The target is a DUF4375 domain-containing protein from Myxococcota.

Target sequence: MGAVPEALVEAVVKDVSERLADPSYGQVAVGSFVAAQPHVARFLSAQGGALGGEGVVHAAFHGELIREALERHLGGPPKVASFRDLDATAGDGAMKRFAAEQPALASYLDSNVDDEALRELVAHVALAI

Starting minibinder: MDLYVYALIHLVAAGLISKEEMLEIVRGMGDEELVREAEEAYERVKREGFEEFLREERRRARQ

The two are predicted to dock like this:
């Protein structure tokens, strides 16, 4: 799949930032992510004990931004990750592995997600897509 | 609506978790108000259908 260019990531971030003026965008983003990545969404829904509900929602939101960037880069939707794909990308160092494959998207996470556990979770998910 | 509950109701509608699984997850959060919200959301989906539920939620969010 090749690395998503920095300019493309910046364009997606700009578009998402503009959409946030609409108070319904959080629901739109979550709904889109669940529809596009149902197994990842199921996996994330189980993380509420560790991250709180707000953390799970933030993970889904960042996941949807990344999914959109990947879709634009590929010219079509990224694969629907299976639970096996999630298992295969699990483990320590998800951000390091993600940065090696997707430096611009990893830089986005580094700049926009302060919580290390949340950042690692989003990287884990992003590697599976 | 709480966005975590909103995500869970999407998973219920897709058949990926049951009503009971959704409620157990929400109970684990320790907020009884969210449990009531999840129960009401499920009943609204059952009564009106998922597409009408989504239209109503979008309308509420924009108010």
């Amino acid at each position: 799949m090749g690395a998503v260019p920095e300019a493309l990531v910046e364009a997606v971030v700009k578009d998402v930032s503009e959409r946030l003026a609409d108070p319904s965008y959080g629901q739109v983003a979550v709904g889109s992510f669940v529809a596009a990545q149902p197994h990842v969404a199921r996996f994330l829904s189980a993380q509420g004990g560790a991250l709180g509900g707000e953390g799970v929602v933030h993970a889904a939101f960042h996941g949807e931004l990344i999914r959109e960037a990947l879709e634009r880069h590929l010219g079509g939707p990224p694969k629907v990750a299976s639970f096996r794909d999630l298992d295969a990308t699990a483990g320590d160092g998800a951000m390091k592995r993600f940065a090696a494959e997707q430096p611009a998207l990893a830089s986005y996470l580094d700049s926009n997600v302060d919580d290390e556990a949340l950042r690692e979770l989003v990287a884990h998910v992003a590697l599976a897509i | 609506m709480d966005l975590y509950v909103y995500a869970l109701i999407h998973l219920v509608a897709a058949g990926l978790i049951s009503k009971e699984e959704m409620l157990e997850i929400v109970r684990g959060m320790g907020d009884e108000e969210l449990v009531r919200e999840a129960e009401e959301a499920y009943e609204r989906v059952k009564r009106e259908g998922f597409e009408e539920f989504l239209r109503e939620e979008r309308r509420r969010a924009r108010q």

All structures and effects on binding described here are computed rather than measured, so they may be mistaken.

Q: What does H10N, in the binder's first helix, do to the starting design?

A: Predicted affinity is far lower. H10 rests against target G31 and V34, whereas the variant has no reliable bound pose. The smaller asparagine may cover this surface too thinly here. The starting sequence remains the working design.

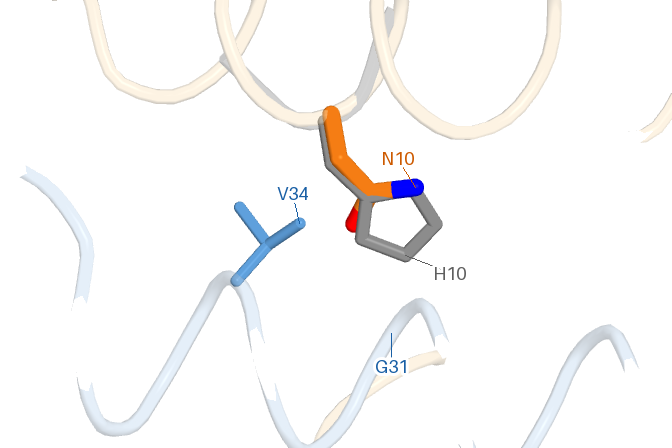
H10N near target G31 and V34, with the old side chain gray, the new one orange and target residues blue. Each close-up shows one of several predicted models, with close polar atoms joined by dashes; the text follows the consensus of the predictions, so the two can differ.

Q: What about L16V in the binder's loop, together with E21K in helix 2?

A: Predicted binding is greatly reduced. L16 touches target P38, and E21 forms a salt bridge with target R42. Valine has less reach and lysine could repel R42, but the pose is uncertain and the trial cannot separate the two effects.

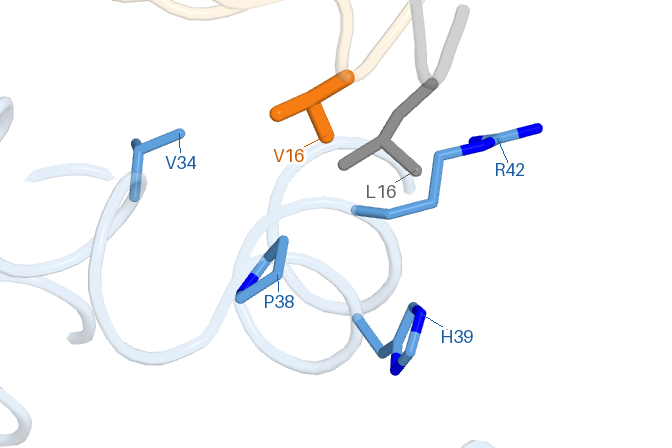
L16V laid onto the earlier pose, beside target P38, H39 and R42.

Q: How does Y6A in helix 1 fare?

A: It is expected to be a much weaker binder. Y6 lies against target Q27 and V30. Removing its ring probably strips away that packing, and no clear placement emerges.

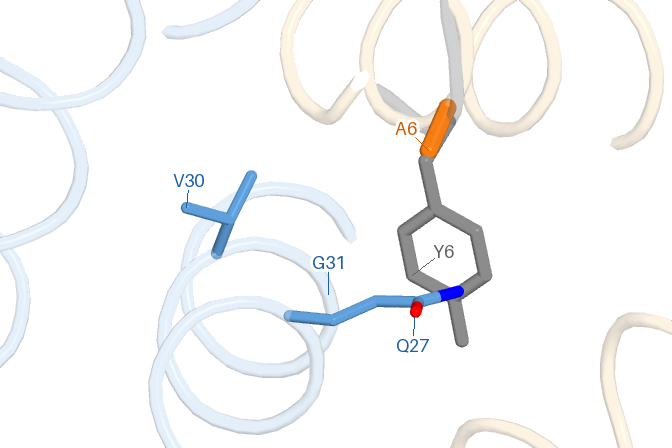
Y6A with target Q27, V30 and G31.

Q: What happens with Y4L, on the same helix?

A: Predicted affinity is much lower. Y4 hydrogen-bonds to the backbone of target S45 and fits against G48, G53 and V56. The variant's pose is unresolved, perhaps because leucine offers neither a hydroxyl nor a flat ring to lie over the glycines.

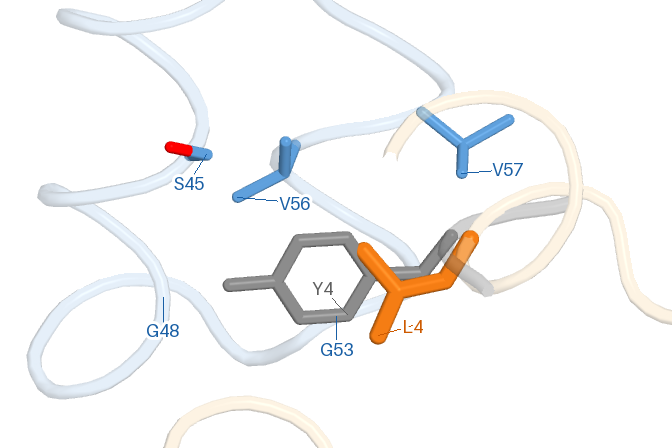
Y4L among target S45, G48, G53 and V56.

Q: And with Y4M?

A: Predicted binding is again sharply reduced, with no dependable pose. Methionine is longer and more flexible than leucine, yet lacks the same two features, suggesting that hydrophobicity alone is insufficient here.

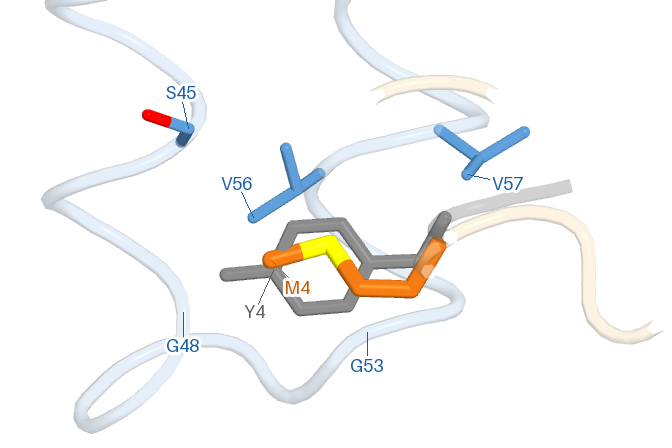
Y4M among target S45, G48, G53 and V56.

Q: What does L16Y do in the loop?

A: The variant is expected to be a far weaker binder. Leucine's contact with target P38 gives way to an uncertain arrangement. A bulky, rigid ring may fit poorly beside that proline.

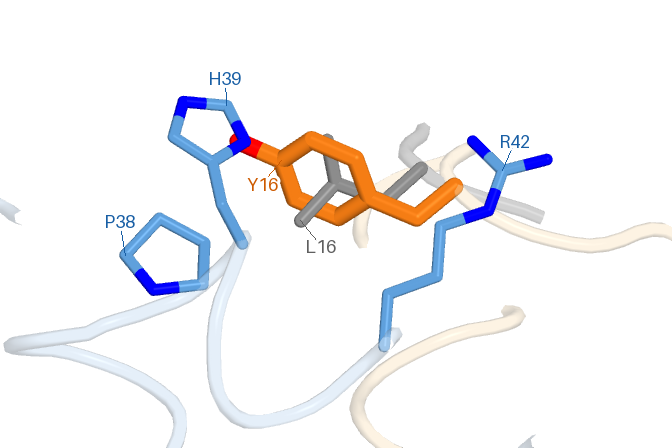
L16Y beside target P38, H39 and R42.

Q: How does helix 1 respond to L11Y?

A: Predicted affinity is far lower. L11 nestles among target V34, A41 and R42, a space that tyrosine plausibly overfills. The variant cannot be placed with confidence.

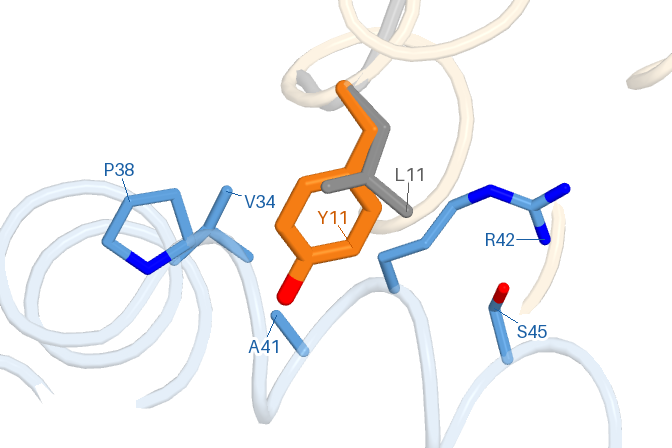
L11Y laid onto the earlier pose, near target V34, A41 and R42.

Q: What is the effect of R62N in helix 4?

A: Predicted binding is essentially unchanged, and the substitution is not kept. R62 makes a salt bridge with target D22, while asparagine only grazes D22, P23 and S24. This charge pair near the binder's end seems to contribute little.

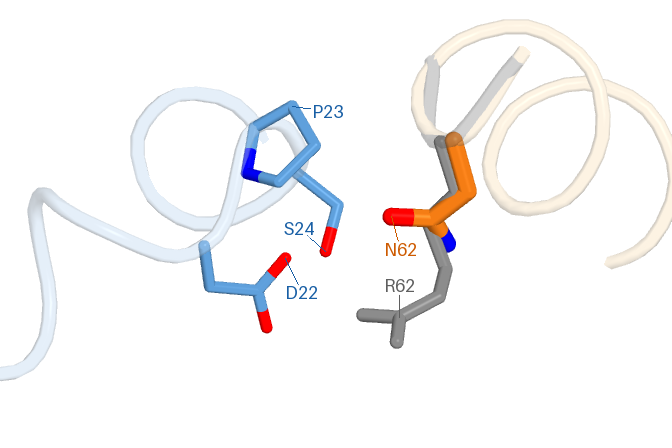
R62N with target D22, P23 and S24.

Q: What follows from L11T?

A: Predicted binding is greatly reduced, and the pose becomes unclear. Short, polar threonine probably cannot fill leucine's place among target V34, A41 and R42. Together with L11Y, this suggests a narrow preference for size and shape.

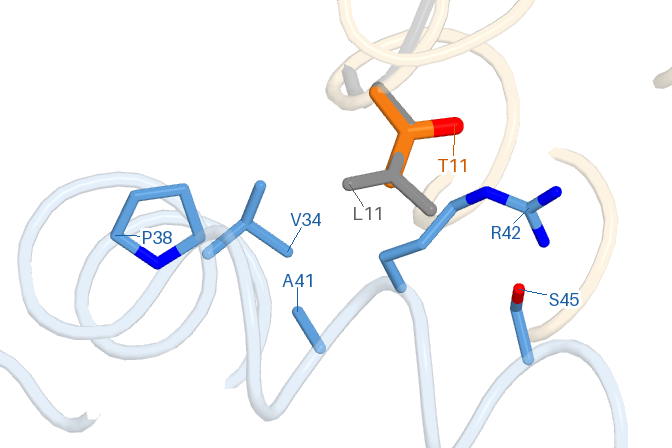
L11T laid onto the earlier pose, near target V34, A41 and R42.

Q: How does Y6F compare with the working design?

A: Its predicted affinity is lower. Phenylalanine keeps the contact with target Q27 but loses the one with V30. The setback is smaller than with alanine, so both ring and hydroxyl appear useful, although no hydrogen bond is seen.

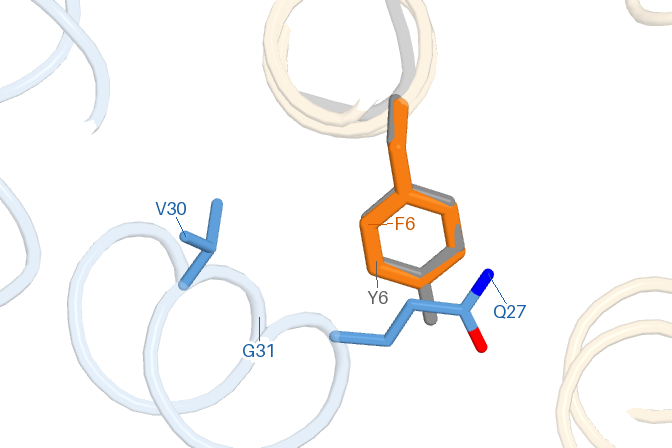
Y6F with target Q27, V30 and G31.

Q: What does L3E do at the start of helix 1?

A: It is expected to make a much weaker binder. L3 sits against target G26, Q27 and V57, while the variant finds no convincing position. Burying a carboxylate there would probably cost hydration without supplying a charged partner.

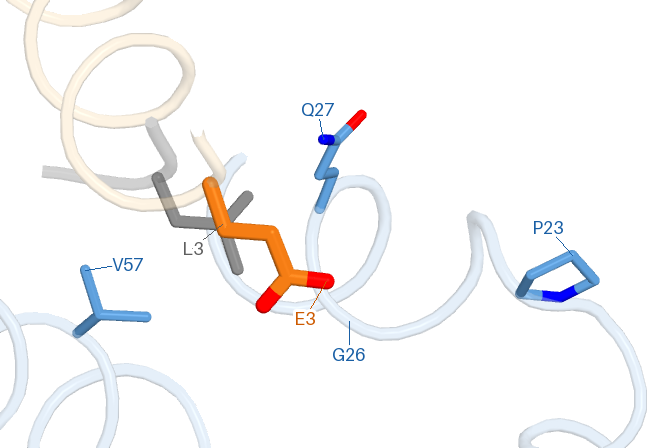
L3E near target G26, Q27 and V57.

Q: What about M29E in helix 2 combined with A61R in helix 4?

A: Predicted affinity is far lower. M29 brushes target G53, and A61 rests on target S24. Both sites acquire a charge, but with two substitutions and no trustworthy pose, the cause is unclear. The working design is still the starting sequence.

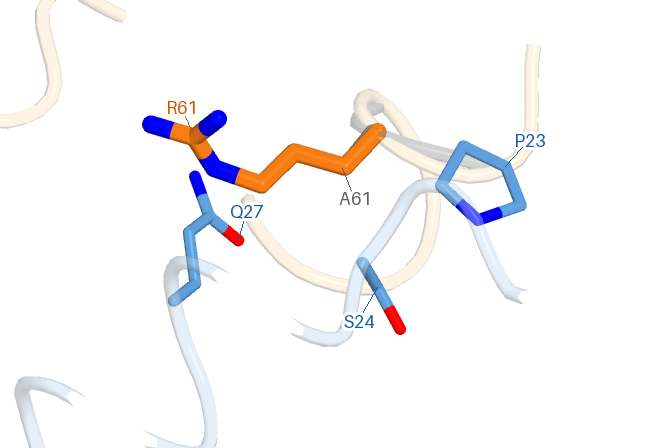
A61R laid onto the earlier pose, near target P23, S24 and Q27.

Q: What happens with A7L in helix 1?

A: Predicted binding is improved, and A7L enters the working design. Alanine scarcely reaches target V30 and V34, whereas leucine presses against V30, probably filling spare hydrophobic space.

Elsewhere, binder M29 gains contact with target G52, and binder R60 hydrogen-bonds to target Q27. Binder Y4 and A61 lose their contacts with target G48 and S24, respectively, and the salt bridge from R62 to target D22 disappears.

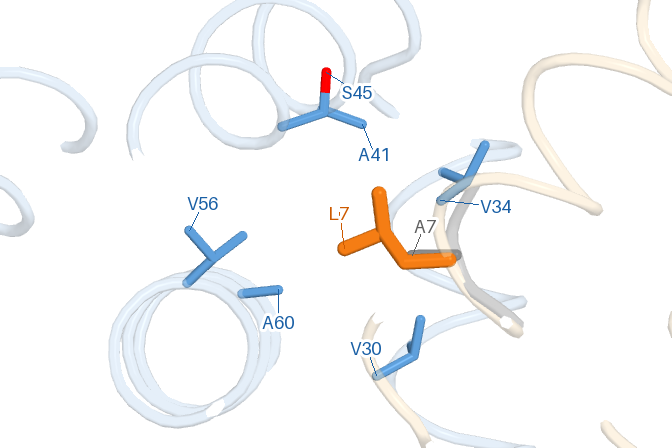
A7L among target V30, V34, A41 and V56.

Q: How does L16E fare in this working design?

A: Predicted affinity is much higher, so L16E is carried forward with A7L. Glutamate preserves leucine's contact with target P38, adds packing against R42 and hydrogen-bonds to H39. Its own backbone also hydrogen-bonds to target R42. A flexible acidic side chain seems to suit this basic patch better than leucine or the bulky tyrosine tried earlier.

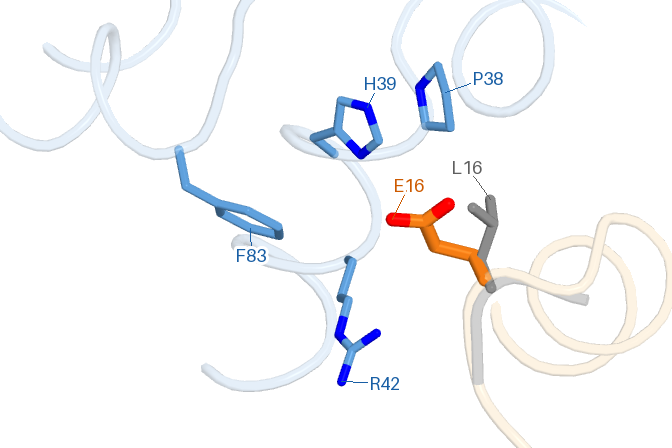
L16E with target P38, H39, R42 and F83.

Q: What does L11M do?

A: Predicted binding is reduced. Methionine meets the same target residues as leucine: V34, A41 and R42. Binder L7 and E16 gain packing against target V34 and H39, respectively, while binder M29 loses target G48. These contacts do not explain the decline, though leucine's branched shape may fit better.

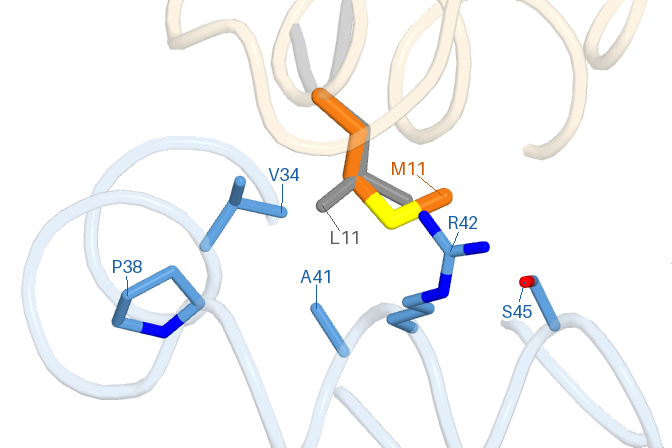
L11M near target V34, A41 and R42.

Q: What is the effect of H10W?

A: Predicted affinity is about the same, and the working design keeps H10. Tryptophan retains the contacts with target G31 and V34 and extends to A35. Binder Y6 also reaches target G31, and binder L7 reaches target V34 and S45. The broader contact brings no evident benefit.

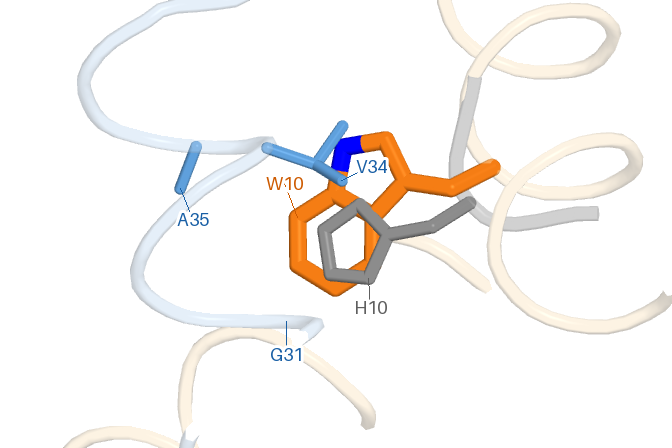
H10W with target G31, V34 and A35.

Q: How do M1S at the binder's N-terminus and I17Y in its loop fare together?

A: The result is expected to be a weaker binder. Position 1 trades a glancing contact with target Q27 for equally faint ones with G53, E54 and V57. Y17 keeps isoleucine's packing against target R42 and adds hydrogen bonds to that residue's backbone and to target S45. However, binder E21 loses its salt bridge with R42. That loss may outweigh the gains, although neither substitution is tested alone.

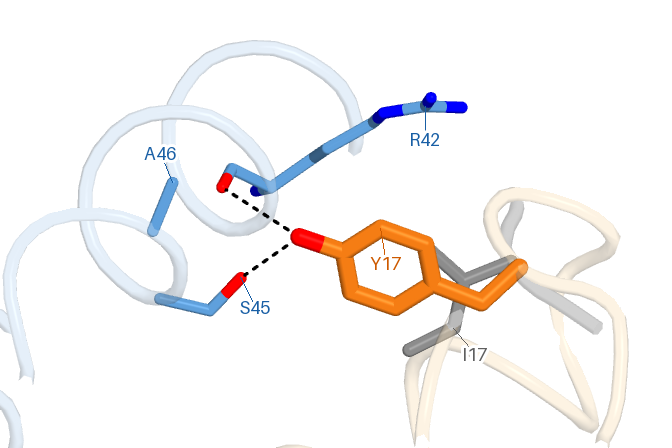
I17Y beside target R42, S45 and A46.

Q: What about A61I in helix 4?

A: Predicted affinity is lower. In the working design, A61 only skims target V28 and S32, while isoleucine settles against G31 and S32. Binder Y6, L7 and R60 gain packing against target G31, S45 and Q27, respectively. The added contacts leave the decline unexplained, and alanine stays.

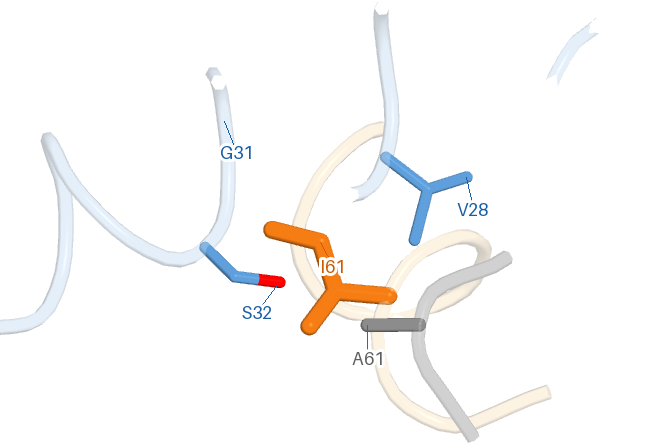
A61I near target V28, G31 and S32.

Q: What happens when H10N is paired with L54A in helix 4?

A: Predicted binding is improved, and both substitutions are kept. N10 retains histidine's contact with target V34 but gives up G31. Position 54 has no consistent contact with the target before or after, while binder R58 gains one with target S24.

H10N alone greatly reduces predicted binding in the starting design, so context appears to matter. A7L and L16E may make asparagine tolerable, or L54A may shift helix 4, but this trial cannot credit either new substitution individually.

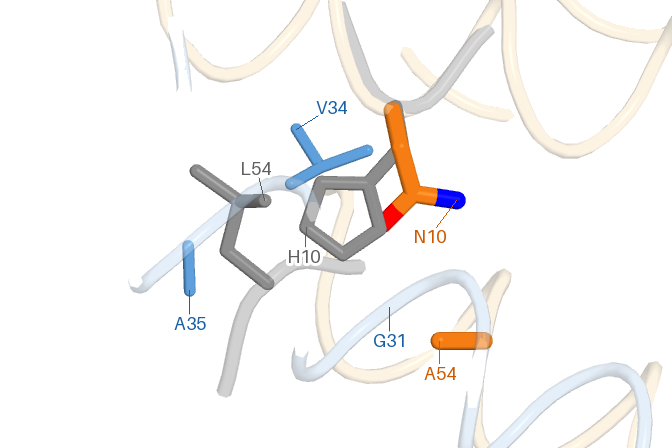
H10N and L54A, with target G31, V34 and A35.

The best design overall carries A7L, H10N, L16E and L54A. It has a confidently modelled interface and is expected to be a much stronger binder than the starting design.

Final sequence: MDLYVYLLINLVAAGEISKEEMLEIVRGMGDEELVREAEEAYERVKREGFEEFAREERRRARQ

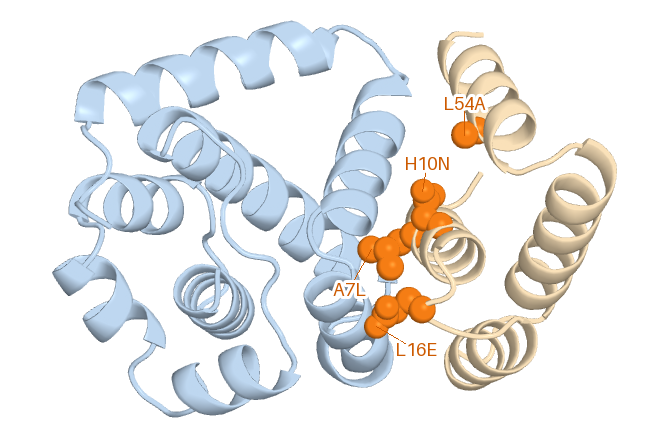
The final complex, with the target pale blue, the binder pale orange and side chains that differ from the start as orange spheres.

Against this target, the predictions favor a closely fitted, largely hydrophobic first helix. Binder L3 covers target G26, Q27 and V57, binder L7 meets target V30, and binder L11 fits among target V34, A41 and R42. Tyrosine is preferred at position 4, where it hydrogen-bonds to the backbone of target S45, and at position 6, against target Q27 and V30. Around target H39 and R42, they favor glutamates at binder positions 16 and 21, with I17 resting against the arginine. Binder position 10 appears to depend on its surroundings, and the salt bridge from R62 seems dispensable.

The predictions disfavor an acid at binder position 3, replacing either of those tyrosines, swapping L11 for a larger, smaller or more flexible residue, and placing tyrosine at 16 or isoleucine at 61. Variants that give up the salt bridge between binder E21 and target R42 also fare poorly, though each carries a second substitution. Overall, they favor matching shape and charge over simply adding contacts.